# A helical minibinder against a Lar family restriction alleviation protein

This site on a bacterial restriction alleviation protein of the Lar family poses a mixed chemical problem. Its loops and short strands present aromatic rings next to acidic side chains and exposed backbone. A binder has to cover the nonpolar surfaces while compensating the polar groups for the water it displaces.

Target sequence: MLNKSSSFMCPVCGYPDLNEAPYDSFGCATYSICPCCGTEFGYDDSEVSHSVLREKWVNGGMKWWSEYLPSSTNWNPVRQLEEAGLASGK

Starting binder, 84 residues: SRARVEEYIKAVLRRKSGFTPAQVRGVIRRLLEEGDTSIFDSFSVSELFIVMTHLQKAKGRYGLERIQEVLDRVLEIVEEKEAQ

All structures and binding outcomes here are computed, with no affinity measurement behind them.

In the starting model, binder helix 3 supplies most of the interface, reaching from target Tyr68 past Trp65 and Ile33 to the acidic Glu40 and Asp44. Helix 4 adds leucines against target Tyr68. Each variant is built on, and compared with, the reference: the best design so far, initially the starting binder.

## Helix 3 at the acidic patch

The predicted binding call for Lys57Asn is a large loss. In the reference, this helix 3 lysine lies against target Ile33 and Trp65, hydrogen-bonds to the Gly38 backbone and forms a salt bridge with Asp44. The variant yields no reliable bound arrangement. Asparagine is short and neutral, so it probably supplies neither the reach nor the charge.

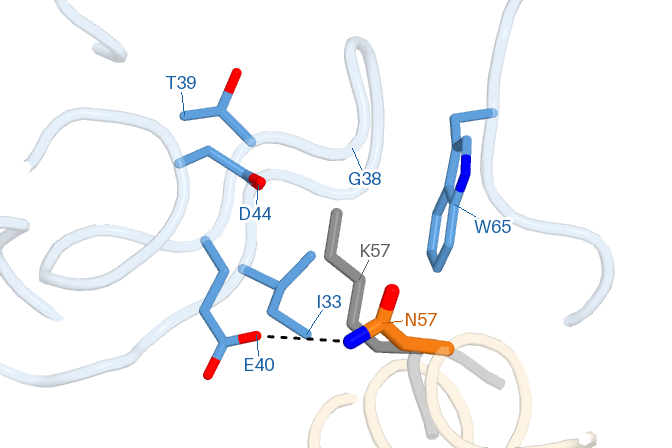
Lys57Asn, with the old side chain gray, the new one orange and target residues, including Ile33, Gly38, Asp44 and Trp65, blue. Throughout, dashed lines are the polar contacts of just the one model drawn; the text follows the consensus of the predictions, so the two can differ.

## The flanking helices

Applied together, Arg15Ala and Gln68Met are predicted to be strongly detrimental to binding. Binder Arg15, in helix 1, has no persistent target contact, and binder Gln68, in helix 4, only grazes target Tyr68. The variant cannot be placed with confidence. Such sparse contacts do not explain the loss, and neither substitution can be singled out.

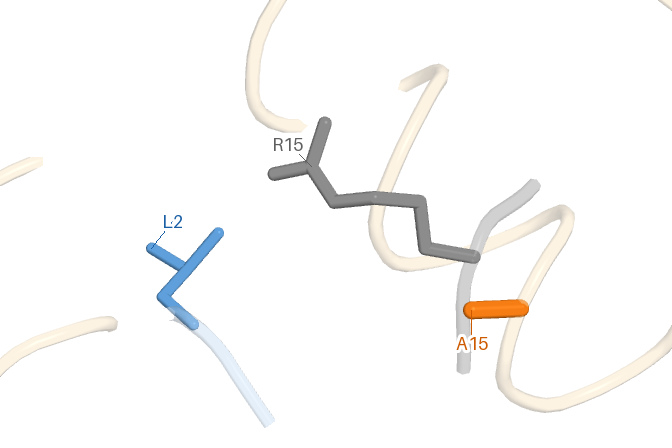
Arg15Ala near target Leu2, with the variant laid onto the earlier design's pose.

Once Leu71Ile is introduced, the design is expected to bind more weakly. Leu71 in helix 4 rests against target Tyr68, whereas the variant's placement is uncertain. Isoleucine keeps the size and hydrophobicity but branches closer to the backbone, which suggests some sensitivity to shape.

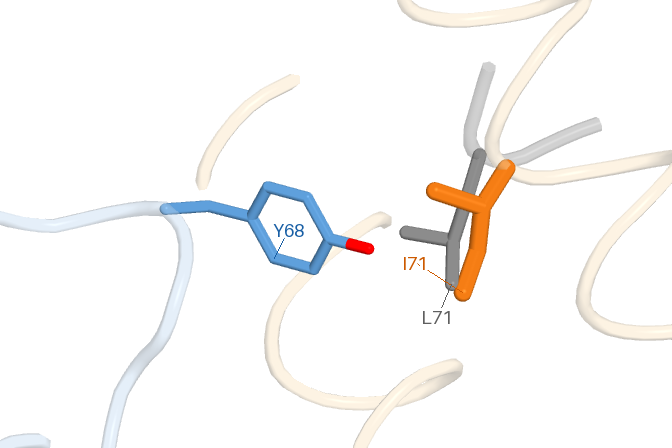
Leu71Ile beside target Tyr68.

For Gln68Tyr on the binder, the computed call is a large loss. The glutamine's glancing contact with target Tyr68 gives way to a model with no dependable binding mode. A bulky ring may be awkward at this edge, although the contacts establish no cause.

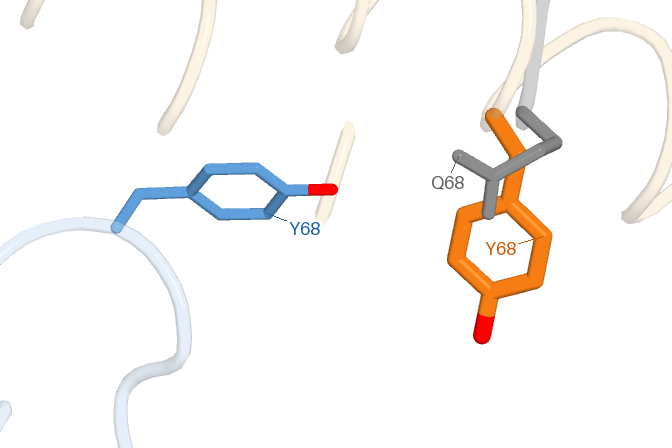
Binder Gln68Tyr beside target Tyr68, with the variant superposed on the earlier pose.

## Around the target's Trp65–Tyr68 loop

Made as a pair in helix 3, Met52Leu and Thr53Ser are predicted to be beneficial for binding. Leu52 keeps methionine's packing against target Tyr68. Ser53 still meets target Ile33 but gives up threonine's contact with Trp65, and binder Arg4 leaves target Tyr43. The gain is therefore not evident from the contacts. The less flexible leucine might be cheaper to hold against the ring, but the substitutions are not tested separately. Both carry forward into the new reference.

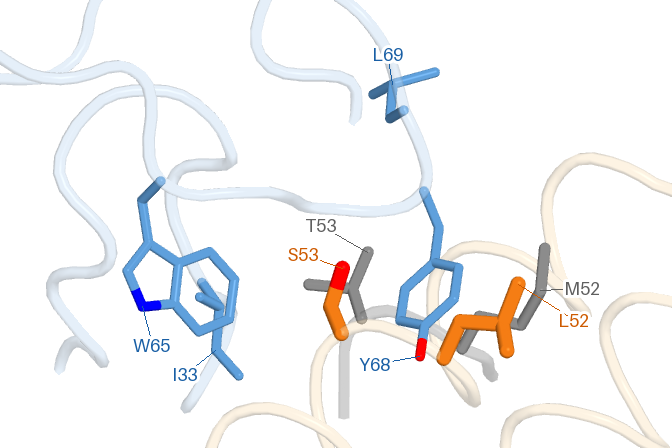
Met52Leu and Thr53Ser with target Ile33, Trp65, Tyr68 and Leu69.

With Leu71Lys in place, the design becomes a much weaker binder in the prediction. The leucine covers part of target Tyr68, and no trustworthy complex emerges with lysine. Putting a charge into this nonpolar contact plausibly carries a desolvation cost.

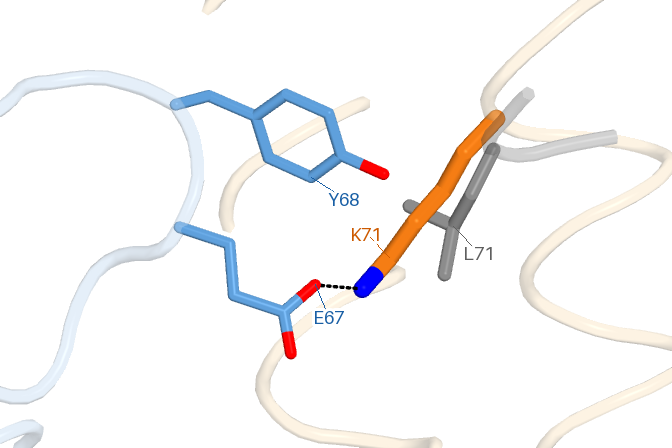
Leu71Lys near target Glu67 and Tyr68.

The modelled call for Leu75Arg is essentially no change, and the reference keeps Leu75. Arginine packs against target Tyr68 as leucine does. One helical turn beyond position 71, there may be room for its hydrocarbon stem to touch the ring while the charged tip stays in water.

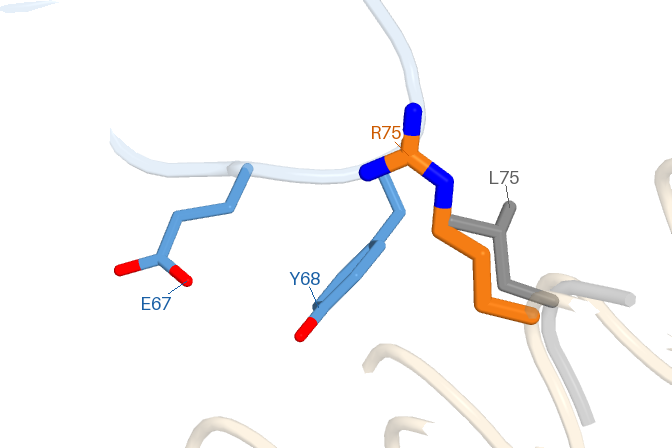
Leu75Arg near target Glu67 and Tyr68.

Applied to this binder, Gln56Met with Lys57Trp is predicted to be highly detrimental. Gln56 in helix 3 hydrogen-bonds to the backbone of target Trp65 and Glu67, while lying against those residues and Tyr68. Methionine cannot reproduce the amide's bonding, and tryptophan cannot replace the salt bridge from Lys57 to target Asp44. The variant has no well-defined pose, and either change could be responsible.

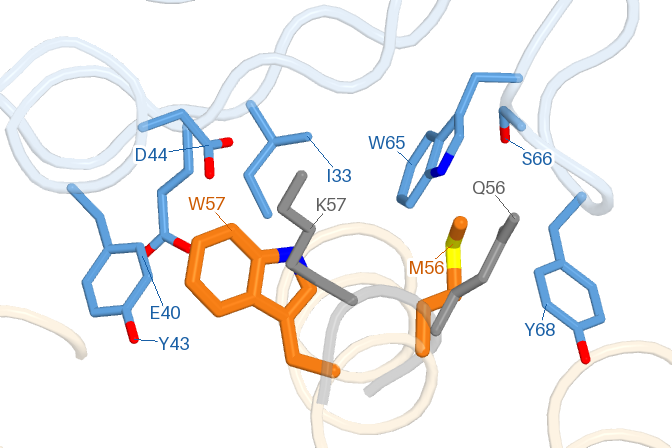
Gln56Met and Lys57Trp laid onto the earlier pose, among target residues including Ile33, Asp44, Trp65 and Tyr68.

Once Gln56Tyr is introduced alone, predicted binding becomes far weaker. The model no longer settles on a convincing complex, even with Lys57 retained. Glutamine's compact amide can both donate and accept hydrogen bonds, and a tyrosine hydroxyl at the end of a rigid ring probably cannot meet the target backbone in the same geometry.

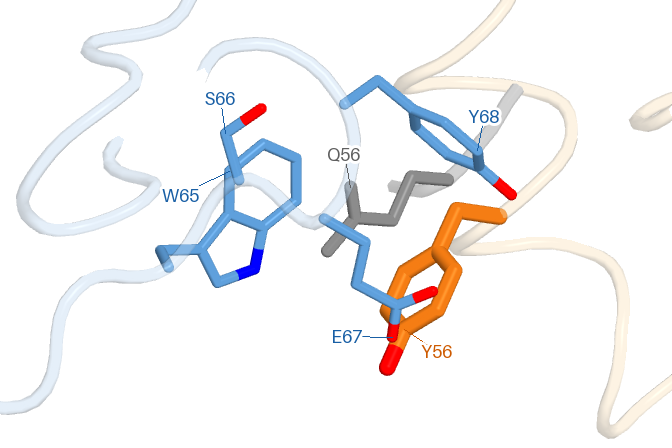
Gln56Tyr overlaid on the earlier pose beside target Trp65, Ser66, Glu67 and Tyr68.

The computed binding call for Gln68Leu is a large loss. Binder Gln68 only brushes target Tyr68, yet the leucine variant has no reliable placement. Added hydrophobicity does not appear to help here, and the size of the effect remains unexplained.

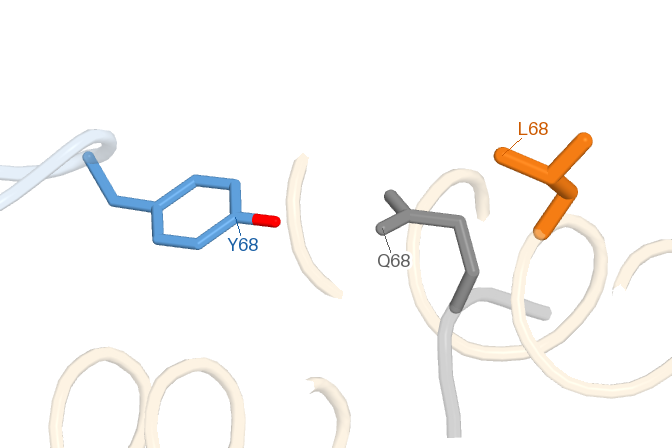
Binder Gln68Leu beside target Tyr68, with the variant laid onto the earlier pose.

Together, Arg14Thr and Leu71Val are predicted to be roughly neutral for binding, and neither is kept. In helix 1, Arg14 has no lasting target contact, while Thr14 just reaches target Glu20. Val71 preserves the packing against target Tyr68. Valine branches near the backbone as isoleucine does, so branching alone is a poor explanation for the Leu71Ile result, though the reference and accompanying substitution differ here.

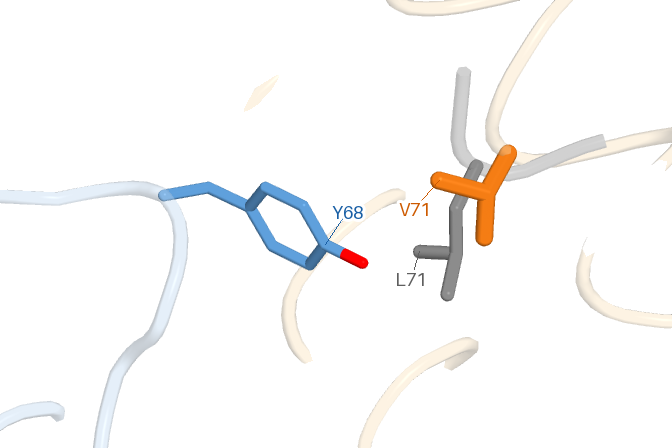
Leu71Val beside target Tyr68.

Once Leu52Asp and Gln56Arg are introduced, the binder is expected to hold the target far more weakly. Aspartate puts a negative charge where leucine covers target Tyr68, and arginine replaces the amide that bonds to the target's loop backbone. With no credible pose for the variant, either mismatch remains a plausible cause.

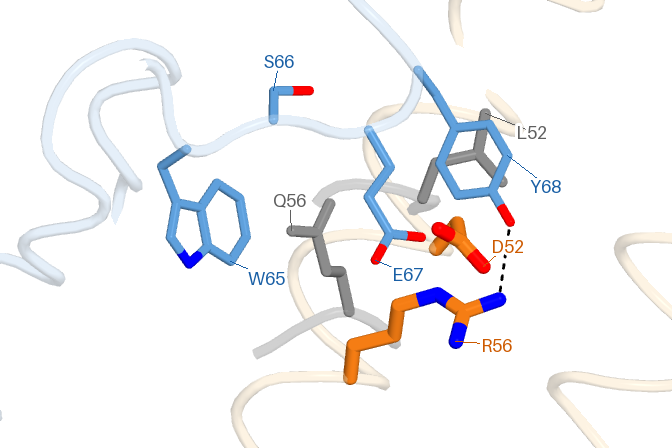
Leu52Asp and Gln56Arg with the target loop from Trp65 to Tyr68.

The predicted call for Gln68Arg with Leu71Lys is a loss. Binder Arg68 makes no sustained contact, but Lys71 does lie against target Tyr68, so lysine can occupy this position in some settings. Binder Arg15 gains contact with target Tyr31 and Ser32, and the binder's Phe19 backbone hydrogen-bonds to Tyr31. Meanwhile, Ser53 leaves target Ile33 and Arg61 loses its salt bridge to target Asp44. The new contacts apparently do not repay the disturbance elsewhere.

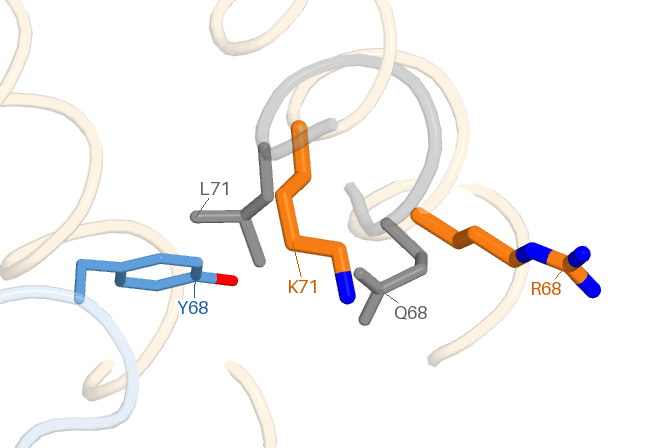
Binder Gln68Arg and Leu71Lys around target Tyr68.

## Target Glu40 and Asp44

Applied to the reference, Lys57Arg is predicted to be detrimental to binding. Arginine retains the contacts with target Ile33, Trp65, Gly38 and Asp44, and adds a salt bridge to Glu40. The contacts alone thus fail to explain the outcome. The broader guanidinium group may fit less comfortably than lysine's small ammonium group, and Lys57 stays.

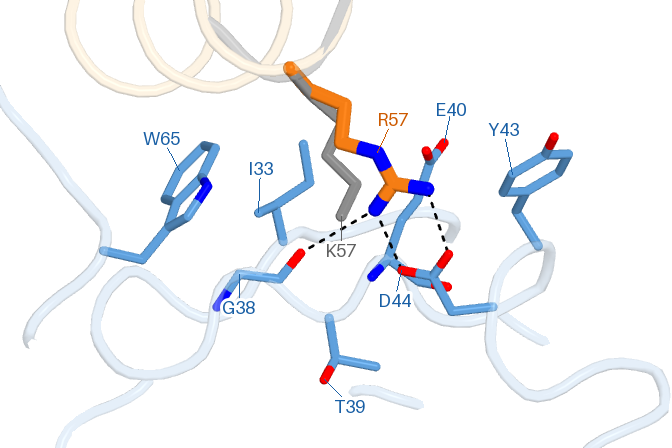
Lys57Arg among target residues including Ile33, Gly38, Glu40, Asp44 and Trp65.

## Helix 1 and the interface rim

Once Ser17Phe is introduced, the design becomes a much tighter binder in the prediction. Neither serine nor phenylalanine at this helix 1 position keeps up a target contact, but the neighbouring residues gain some. Binder Arg15 now packs against target Tyr31, while Lys16 forms a salt bridge with target Glu20 and a hydrogen bond to the Thr30 backbone. Phenylalanine may act indirectly, by settling the end of the helix in a position that presents these side chains. The variant becomes the reference.

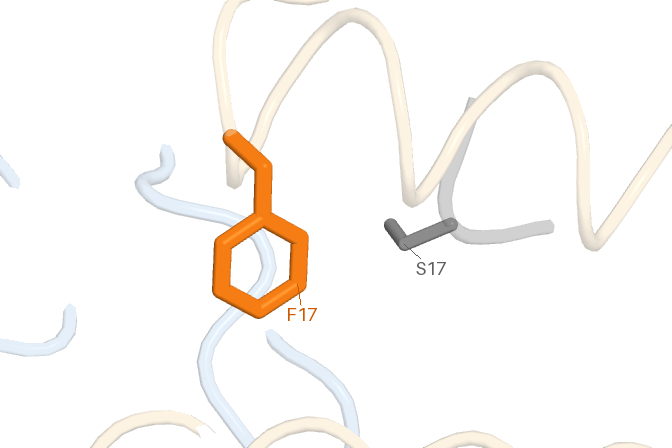
Ser17Phe, with the old binder laid onto the new pose and no target residue close enough to draw.

The computed call for Gln68Ile is no appreciable change, so the binder keeps Gln68. Its faint contact with target Tyr68 disappears with isoleucine, suggesting that this contact is dispensable. The newly engaged helix 1 might make the position more forgiving than it is in the leucine and tyrosine variants, but both side chain and reference differ.

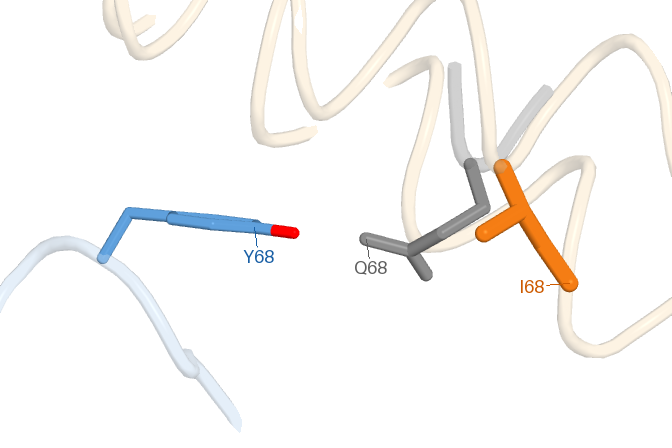
Binder Gln68Ile near target Tyr68.

In this binder, Lys16Pro is predicted to be severely detrimental. Lys16 pairs with target Glu20, bonds to the Thr30 backbone and lies against Tyr31, whereas proline merely skims target Asp24. The binder shifts: its Pro21 meets target Tyr31, and its Tyr8 loses a hydrogen bond to target Glu40 along with packing against Glu40 and Tyr43. Proline removes the long cationic side chain and restricts the backbone, and both effects may contribute.

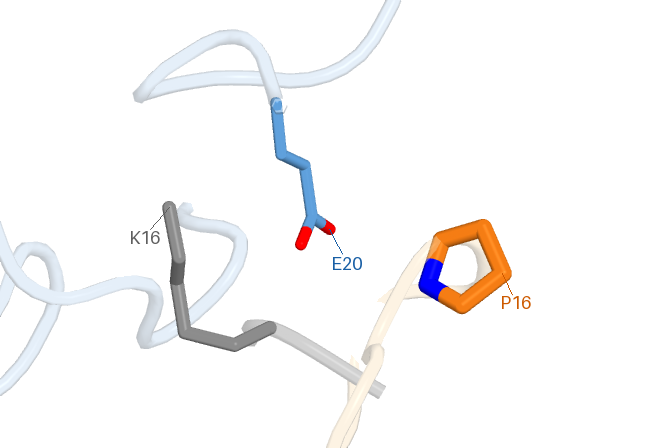
Lys16Pro near target Glu20, with the old binder superposed on the new pose.

## Helix 3 against the aromatic loop

The predicted binding call for Leu52Tyr with Gln56Val is a large loss. Tyr52 still meets target Tyr68, but Val56 holds none of glutamine's contacts, including the hydrogen bonds to the target's Trp65 and Glu67 backbone. The pose moves, and binder Leu71 comes away from target Tyr68. Loss of the amide is an explanation consistent with the other position 56 variants, although the larger ring at 52 may share responsibility.

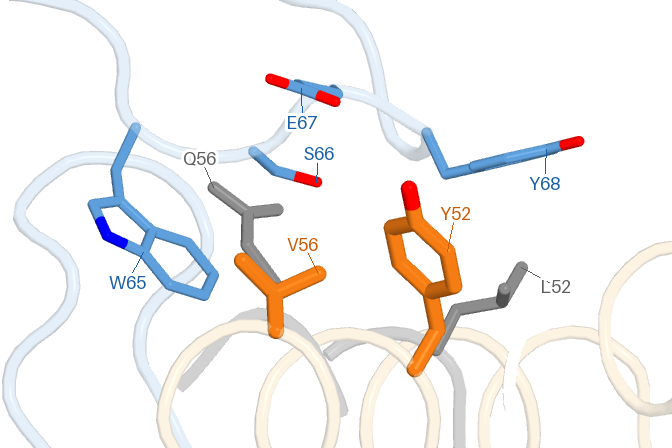
Leu52Tyr and Gln56Val with target Trp65, Ser66, Glu67 and Tyr68.

## The whole interface

The best design carries Ser17Phe, Met52Leu and Thr53Ser. It is predicted to bind far better than the starting binder, and its interface is modelled with confidence.

Final sequence: SRARVEEYIKAVLRRKFGFTPAQVRGVIRRLLEEGDTSIFDSFSVSELFIVLSHLQKAKGRYGLERIQEVLDRVLEIVEEKEAQ

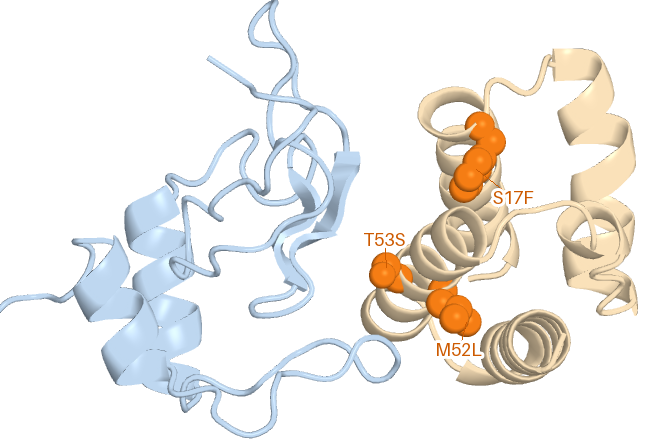
The final complex, with the target pale blue, the binder pale orange and the side chains that differ from the start shown as orange spheres.

The predictions favor a precise polar centre on binder helix 3. Position 56 is best served by glutamine, which bonds to the target's loop backbone, and position 57 by lysine, which passes target Ile33 and Trp65 to reach Asp44. Around them, binder Arg61 pairs with target Glu40 and Asp44, Lys59 pairs with target Glu67, and His54 and Tyr62 hydrogen-bond to the target's Tyr31 backbone and Tyr43, respectively. These supporting positions are not tested by substitution.

Around target Tyr68, the models favor nonpolar cover from binder Phe49, Leu52, Leu71 and Leu75, with arginine tolerated at 75. On helix 1, they favor phenylalanine at 17, apparently as indirect support for Arg15 against target Tyr31 and for Lys16 against target Glu20 and Thr30. Binder Tyr8 adds contact with target Glu40 and Tyr43.

The predictions argue against replacing binder Gln56 or Lys57, even with arginine, and against proline at 16 or lysine or isoleucine at 71. Binder position 68 also calls for caution, since tyrosine or leucine there can be costly despite its marginal contact. Overall, they favor keeping the polar centre and the cover over target Tyr68 intact while helix 1 engages the target's Glu20, Thr30 and Tyr31.